Designing a minibinder against a Burkholderia DUF5666 protein

A leucine on one of the target's strands sits between two helices of the starting binder, with a tyrosine and an arginine nearby. The target is a DUF5666 domain-containing protein from Burkholderia, and the binder is a helical minibinder of 89 residues. All structures and binding outcomes here are computed predictions, not laboratory measurements.

Target sequence: MSAAHADTAIKDGYSTDAEVVEISQTGVTLNQVPLMRIVLRVDDRGGQREVTIRQYVDLGNMPRAGERVRVVVDKSDPKRVTYMGLAPRKP

Starting binder: SEALARALIRQIYELHSRFYNALDDPDISPAELRAELEEIIRELRGVAAEFEAHAGEFSAETIRKFRRIHDEALGNMERAFREFVARSQ

Predicted complex (target, then binder):
Amino acid sequence: MSAAHADTAIKDGYSTDAEVVEISQTGVTLNQVPLMRIVLRVDDRGGQREVTIRQYVDLGNMPRAGERVRVVVDKSDPKRVTYMGLAPRKP
Amino acid sequence: SEALARALIRQIYELHSRFYNALDDPDISPAELRAELEEIIRELRGVAAEFEAHAGEFSAETIRKFRRIHDEALGNMERAFREFVARSQ
Repeated sequence: MSAAHADTAIKDGYSTDAEVVEISQTGVTLNQVPLMRIVLRVDDRGGQREVTIRQYVDLGNMPRAGERVRVVVDKSDPKRVTYMGLAPRKP
Repeated sequence: SEALARALIRQIYELHSRFYNALDDPDISPAELRAELEEIIRELRGVAAEFEAHAGEFSAETIRKFRRIHDEALGNMERAFREFVARSQ
């Protein structure tokens, strides 16, 4: 069993919502997709916590400050958070 | 199939993000950071090796796209790694 393919993505995570506290361009791009610096206030069952991530975000999926978003949090490393897209607003 | 090529390209983006997230981690020691950055670069080269082993299965357009993205990612990481080493001196 090879572990080589298991190490590049969150394999065991949970979904939750977060608020985008701030978002800015790092100035780095890859294939014209910008690497964004995103400060997220992540909803956790014990409260909220802030994390800062750097993630490539396609221009068609770009969030703005103040928006609620869906994220996936790595169960084994809570600093590993991936932005997944805008969250629907609650009724 | 082209699904493998898309998965390998996604791995490039994920490795590139992981690289810059490690640079921003306040809890990582300089020695741990150096080791992690080197490991990510090794993993990126491994993604390229896997892609090239299957290159006969892909269109010429897909091969050009992969190589462009990979080479750009590697160049970005190597420049950032050299800057990190310089700051740590």

Each step makes one change to the binder and compares it with the baseline, the best design so far.

1. Would changing arginine 68 to asparagine make the binder better or worse? Neither: predicted binding is about the same. Arg68, on helix 3, hydrogen-bonds to the target's Asn31, while the shorter asparagine makes no lasting contact. That bond appears dispensable, and the baseline stands.

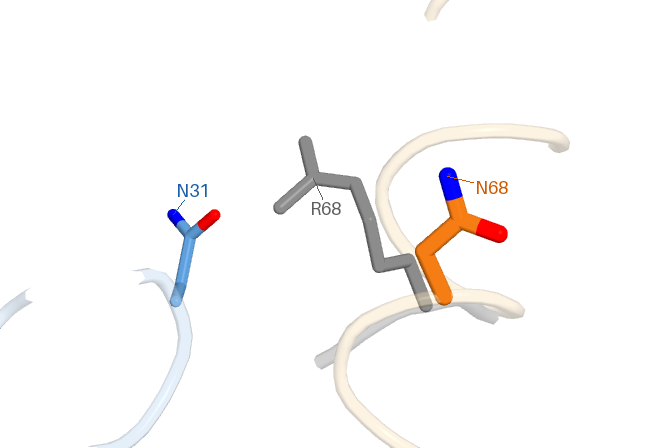
Arginine 68 to asparagine near Asn31, with the old side chain in gray, the new in orange and target residues in blue. Each close-up shows one of several predicted models, with close polar atoms joined by dashes; the discussion ignores those that don't recur across predictions.

2. Is lysine 65 to arginine a gain, a loss or neutral? Neutral, by prediction. Lys65, also on helix 3, only grazes the target's Asn31, and arginine finds no regular partner. Swapping positive side chains at this fringe seems to matter little, so lysine stays.

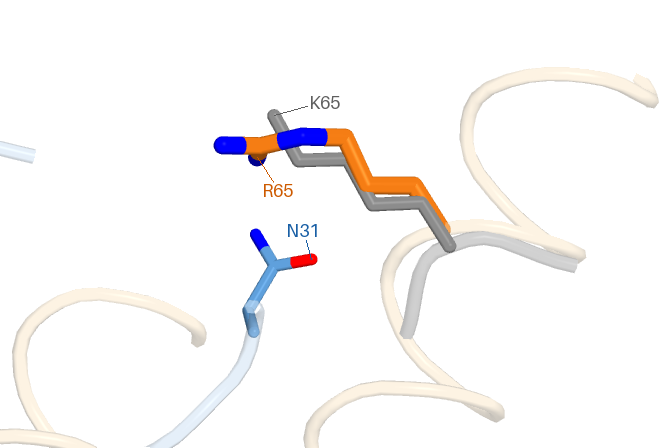
Lysine 65 to arginine near the target's Asn31.

3. Is serine 17 to alanine likely to make the binder stickier? Yes, it is predicted to be stickier. Ser17, on helix 1, brushes the target's Leu35, Arg54, Gln55 and Tyr56, whereas alanine settles against Tyr56. A methyl group plausibly suits that ring better than a hydroxyl does, and alanine also favors helices. Meanwhile, the binder's Arg10 replaces Glu14 against the target's Thr8. Ala17 joins the baseline.

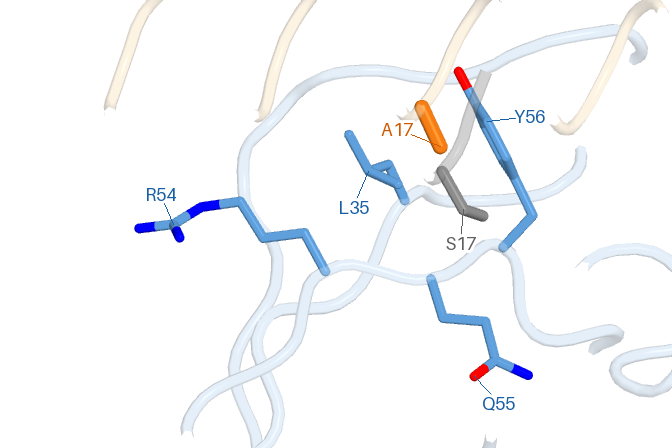
Serine 17 to alanine among the target's Leu35, Arg54, Gln55 and Tyr56.

4. Does isoleucine 12 to phenylalanine give a stronger binder? Yes, the prediction is stronger. Ile12, on helix 1, skims the target's Leu30, and phenylalanine has no persistent target contact, but the binder shifts. Its Tyr13 trades a hydrogen bond to the target's Asn31 for one to the Leu30 backbone, its Gln11 bonds to the Ala6 backbone, and its Glu14 takes Thr8 back from Arg10. The benefit is presumably indirect, and Phe12 is kept.

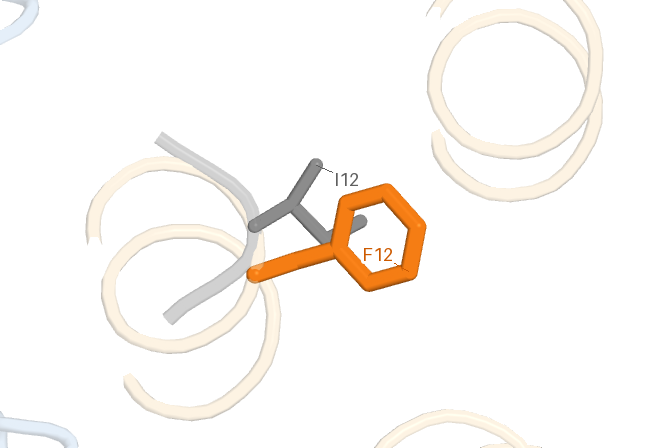
Isoleucine 12 to phenylalanine, with the old binder laid onto the new pose and no target residue close enough to draw.

5. After alanine 17 to valine, how well does the binder bind? Far less well, according to the prediction. Alanine rests against the target's Tyr56, but with valine the binder cannot be placed reliably. The branched side chain probably needs more room than this spot offers. Alanine remains.

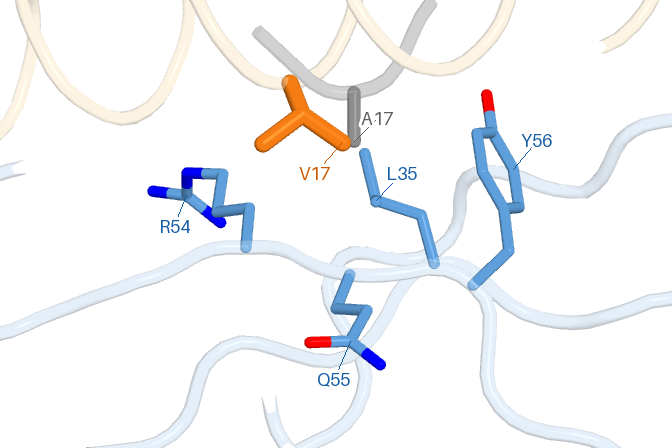
Alanine 17 to valine beside the target's Leu35, Arg54, Gln55 and Tyr56.

6. Would glutamate 14 to tyrosine bind better or worse? Better, as modelled. Glu14, on helix 1, touches the target's Thr8 and Thr82 and hydrogen-bonds to Thr8 and the Ala9 backbone. Tyrosine instead lies against Ala9 and Ile10, nonpolar loop residues that likely suit a ring. The binder's Glu36 gains a salt bridge to the target's Arg80, while its Gln11 and Leu15 lose their contacts with Ala6 and Ala9. Tyr14 is carried forward.

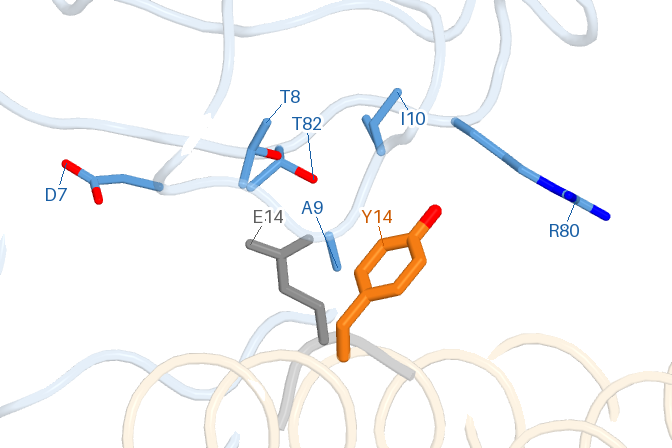
Glutamate 14 to tyrosine near the target's Thr8, Ala9, Ile10, Arg80 and Thr82.

7. Does alanine 17 to isoleucine count as a gain, a loss or neutral? It is a large predicted loss. Alanine's fit against the target's Tyr56 gives way to a complex with no dependable arrangement. As with valine, bulk and branching seem to outweigh any benefit from extra hydrophobic surface. The baseline keeps alanine.

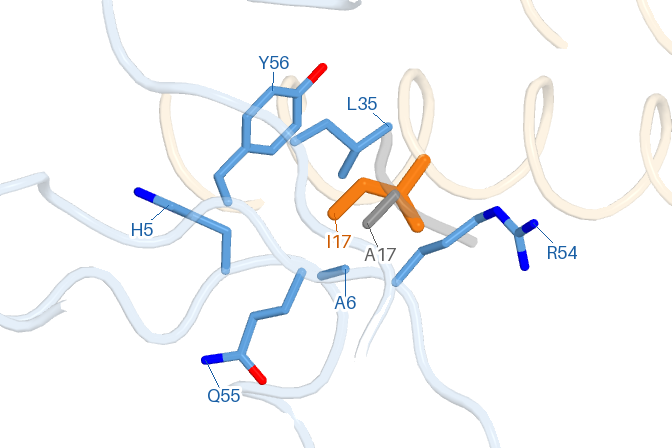
Alanine 17 to isoleucine near the target's Leu35, Arg54, Gln55 and Tyr56.

8. Should tyrosine 20 to phenylalanine make the binder stickier? No, predicted binding is essentially unchanged. Either ring, projecting from helix 1, leans on the target's Val28 and Leu35. This nonpolar patch apparently has little use for the hydroxyl. Tyrosine stays.

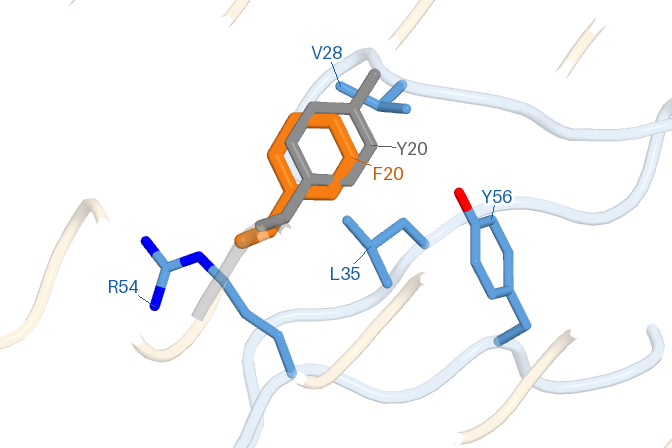
Tyrosine 20 to phenylalanine near the target's Val28, Leu35, Arg54 and Tyr56.

9. Is the binder stronger with glutamate 72 changed to aspartate? No, it is predicted to be weaker. Glu72, on helix 3, lies along the target's Leu30 and hydrogen-bonds to the Asn31 backbone. Aspartate loses that bond and hardly reaches Leu30, and the binder's Arg10 also leaves the target's Asp7. Since the charge is the same, length is the likely issue. Glutamate is retained.

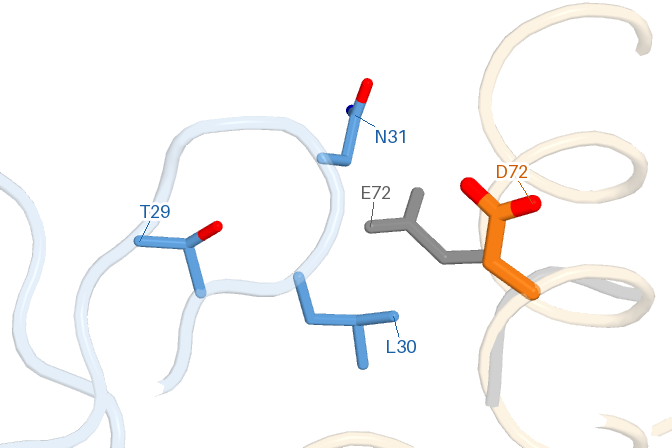
Glutamate 72 to aspartate beside the target's Thr29, Leu30 and Asn31.

10. How does binding fare after asparagine 21 to aspartate? It is expected to weaken. Asn21, on helix 1, both nestles against the target's Arg54 and hydrogen-bonds to its backbone. Aspartate keeps only the bond and forms no salt bridge with the arginine. Burying a charge beside a strand may cost more than it returns. The baseline is unchanged.

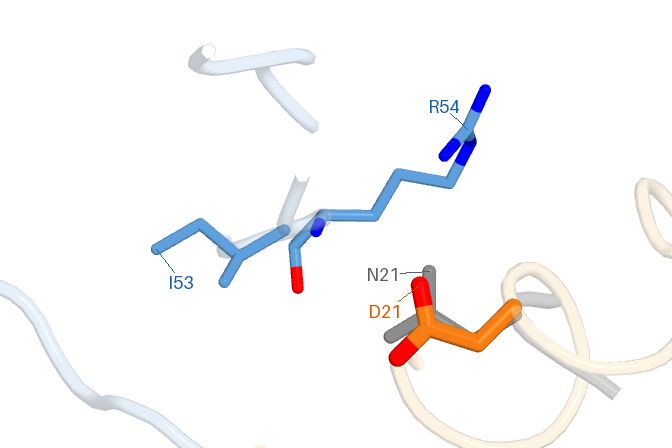
Asparagine 21 to aspartate near the target's Ile53 and Arg54.

11. Would asparagine 21 to glutamine help or hurt? It helps predicted binding. Glutamine preserves both of asparagine's interactions with the target's Arg54, and adds contact with Ile53 and a hydrogen bond to the Lys79 backbone. One more carbon seems to give the neutral amide useful reach. Gln21 enters the baseline.

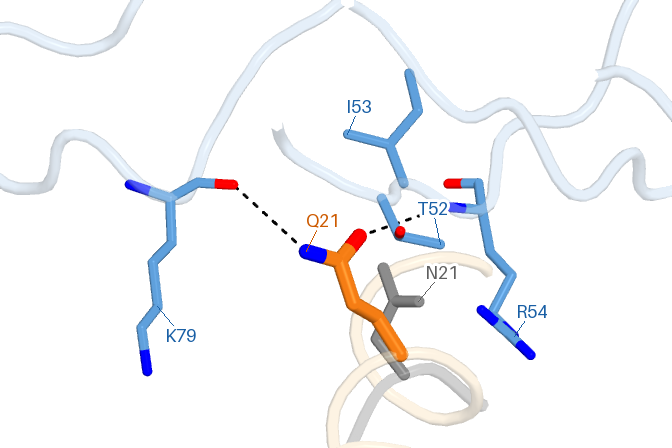
Asparagine 21 to glutamine among the target's Thr52, Ile53, Arg54 and Lys79.

12. Gain, loss or neutral: which describes alanine 60 to proline? The computed result is neutral. Neither residue engages the target from this spot at the start of helix 3, where proline is often tolerated. The binder's Gln21 and Asp25 lose their links to the target's Lys79, without evident cost. Alanine stays.

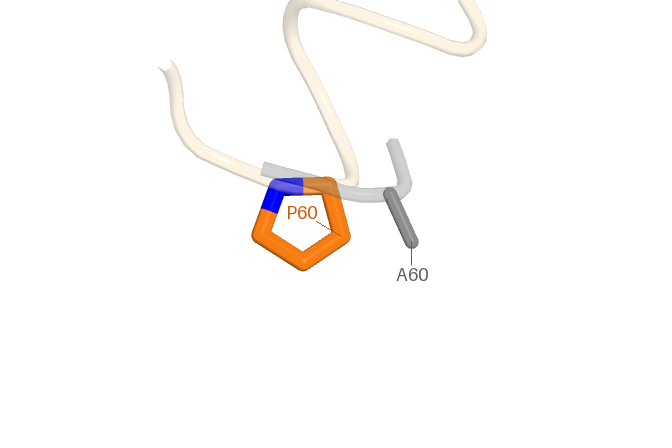
Alanine 60 to proline, with no target residue close enough to draw.

13. Is arginine 18 to aspartate likely to add stickiness? No, the binder is predicted to be far less sticky. Arg18, on helix 1, sits near the like-charged Arg80 of the target, and aspartate turns that pairing into a salt bridge. The binder's Arg10 and Tyr14 also gain contacts around the target's Asp7 and Thr8. However, its Glu36 loses Arg80, and its Gln21 and Asp25 lose Lys79. The Lys79 links also vanished harmlessly in step 12, so the contacts do not readily explain so large a drop. Arg18 remains.

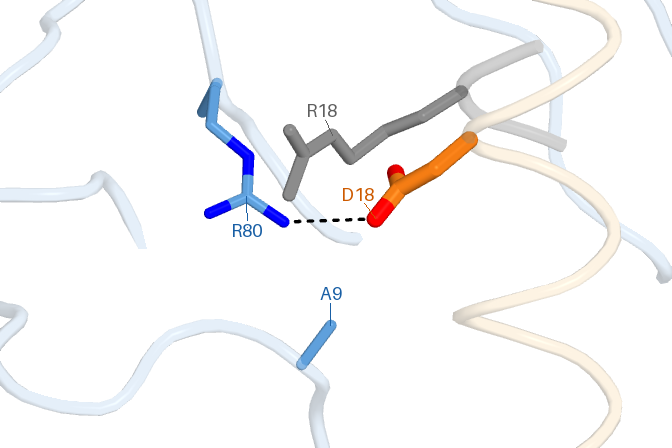
Arginine 18 to aspartate near the target's Ala9 and Arg80.

14. Does glutamate 39 to aspartate strengthen the binder? No, it is predicted to bind about as well. Glu39, on helix 2, forms a salt bridge with the target's Arg80 that the shorter aspartate does not, and the links to Lys79 drop away again. The binder's Glu36 still pairs with Arg80, which may be enough. The baseline holds.

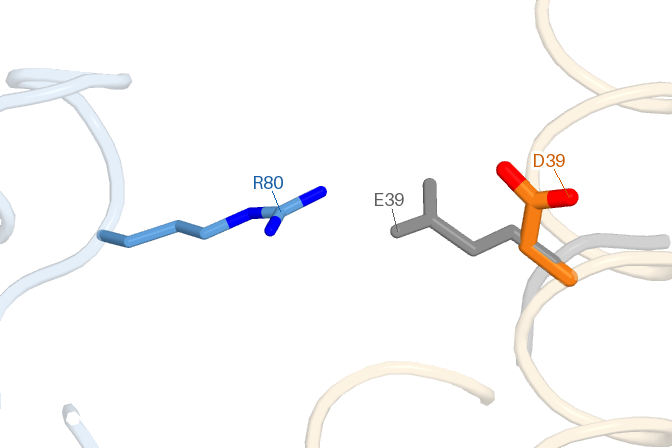
Glutamate 39 to aspartate near the target's Arg80.

15. After glutamine 21 to serine, how well does it bind? Less well than before, in the prediction. Glutamine touches the target's Ile53 and Arg54 and bonds to the Arg54 and Lys79 backbones, while serine merely brushes Arg54. It appears too short to span the gap, so glutamine is kept.

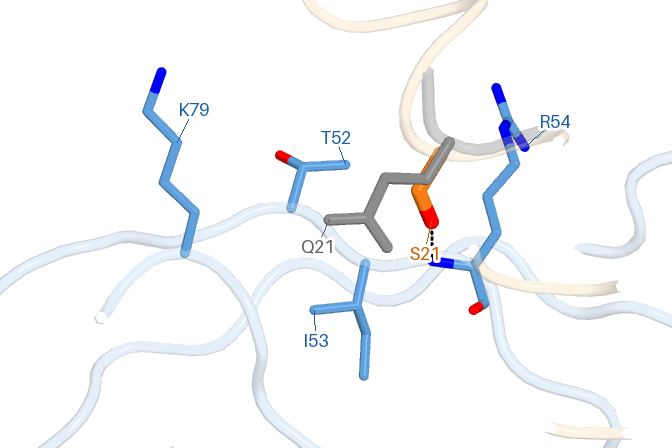
Glutamine 21 to serine among the target's Thr52, Ile53, Arg54 and Lys79.

16. Would alanine 73 to glutamate bind better or worse? Far worse, by computation. Ala73, on helix 3, sits directly against the target's Leu30, and with glutamate no trustworthy bound position emerges. A larger, charged side chain probably both crowds the leucine and mismatches its hydrophobic surface. Alanine stays.

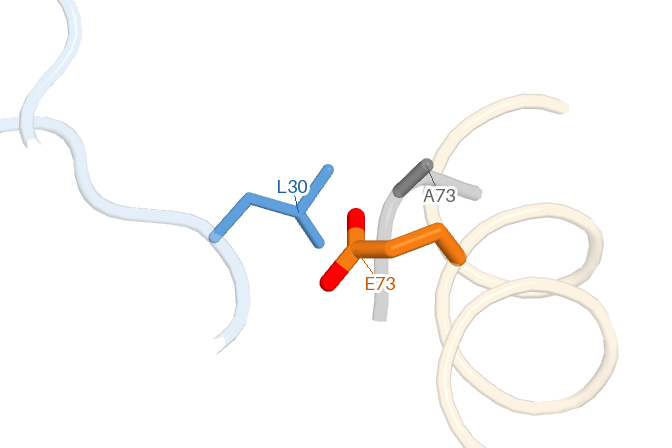
Alanine 73 to glutamate beside the target's Leu30.

The best design is the baseline from step 11, combining Phe12, Tyr14, Ala17 and Gln21. It is predicted to bind far better than the starting binder, with a confidently modelled interface.

Final binder: SEALARALIRQFYYLHARFYQALDDPDISPAELRAELEEIIRELRGVAAEFEAHAGEFSAETIRKFRRIHDEALGNMERAFREFVARSQ

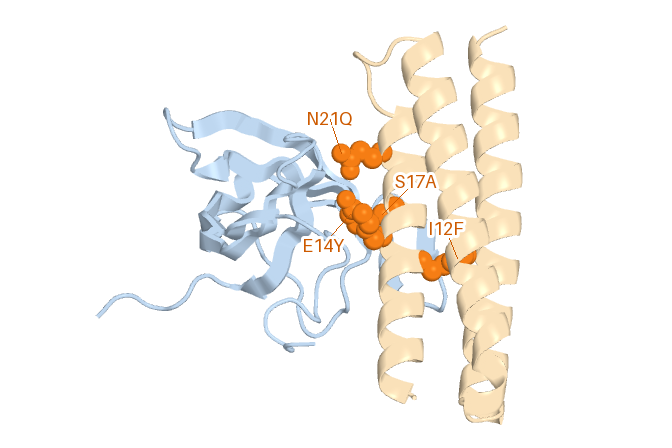
The whole final complex, with the target in pale blue, the binder in pale orange and side chains that differ from the start as orange spheres.

What does this target want? The predictions favor a close fit around its Leu30 and Tyr56. The binder's Tyr13 and His16 touch both, while Ile69, Glu72 and Ala73 enclose Leu30; of these, only positions 72 and 73 were varied. Alanine is preferred at 17 and 73, and glutamate's length at 72. Aromatic rings suit position 14, against the target's Ala9 and Ile10, and position 20, against Val28 and Leu35. Position 21 favors a long, neutral amide that reaches the Arg54 backbone, and phenylalanine at 12 seems to help indirectly.

The predictions argue against branched side chains at 17, glutamate at 73, aspartate at 21 or 72, and serine at 21. Single polar links at the rim, such as those from the binder's Arg68 and Glu39, appear expendable. They also favor arginine over aspartate at 18, despite the target's nearby Arg80, so a new salt bridge alone is no sign of a better design.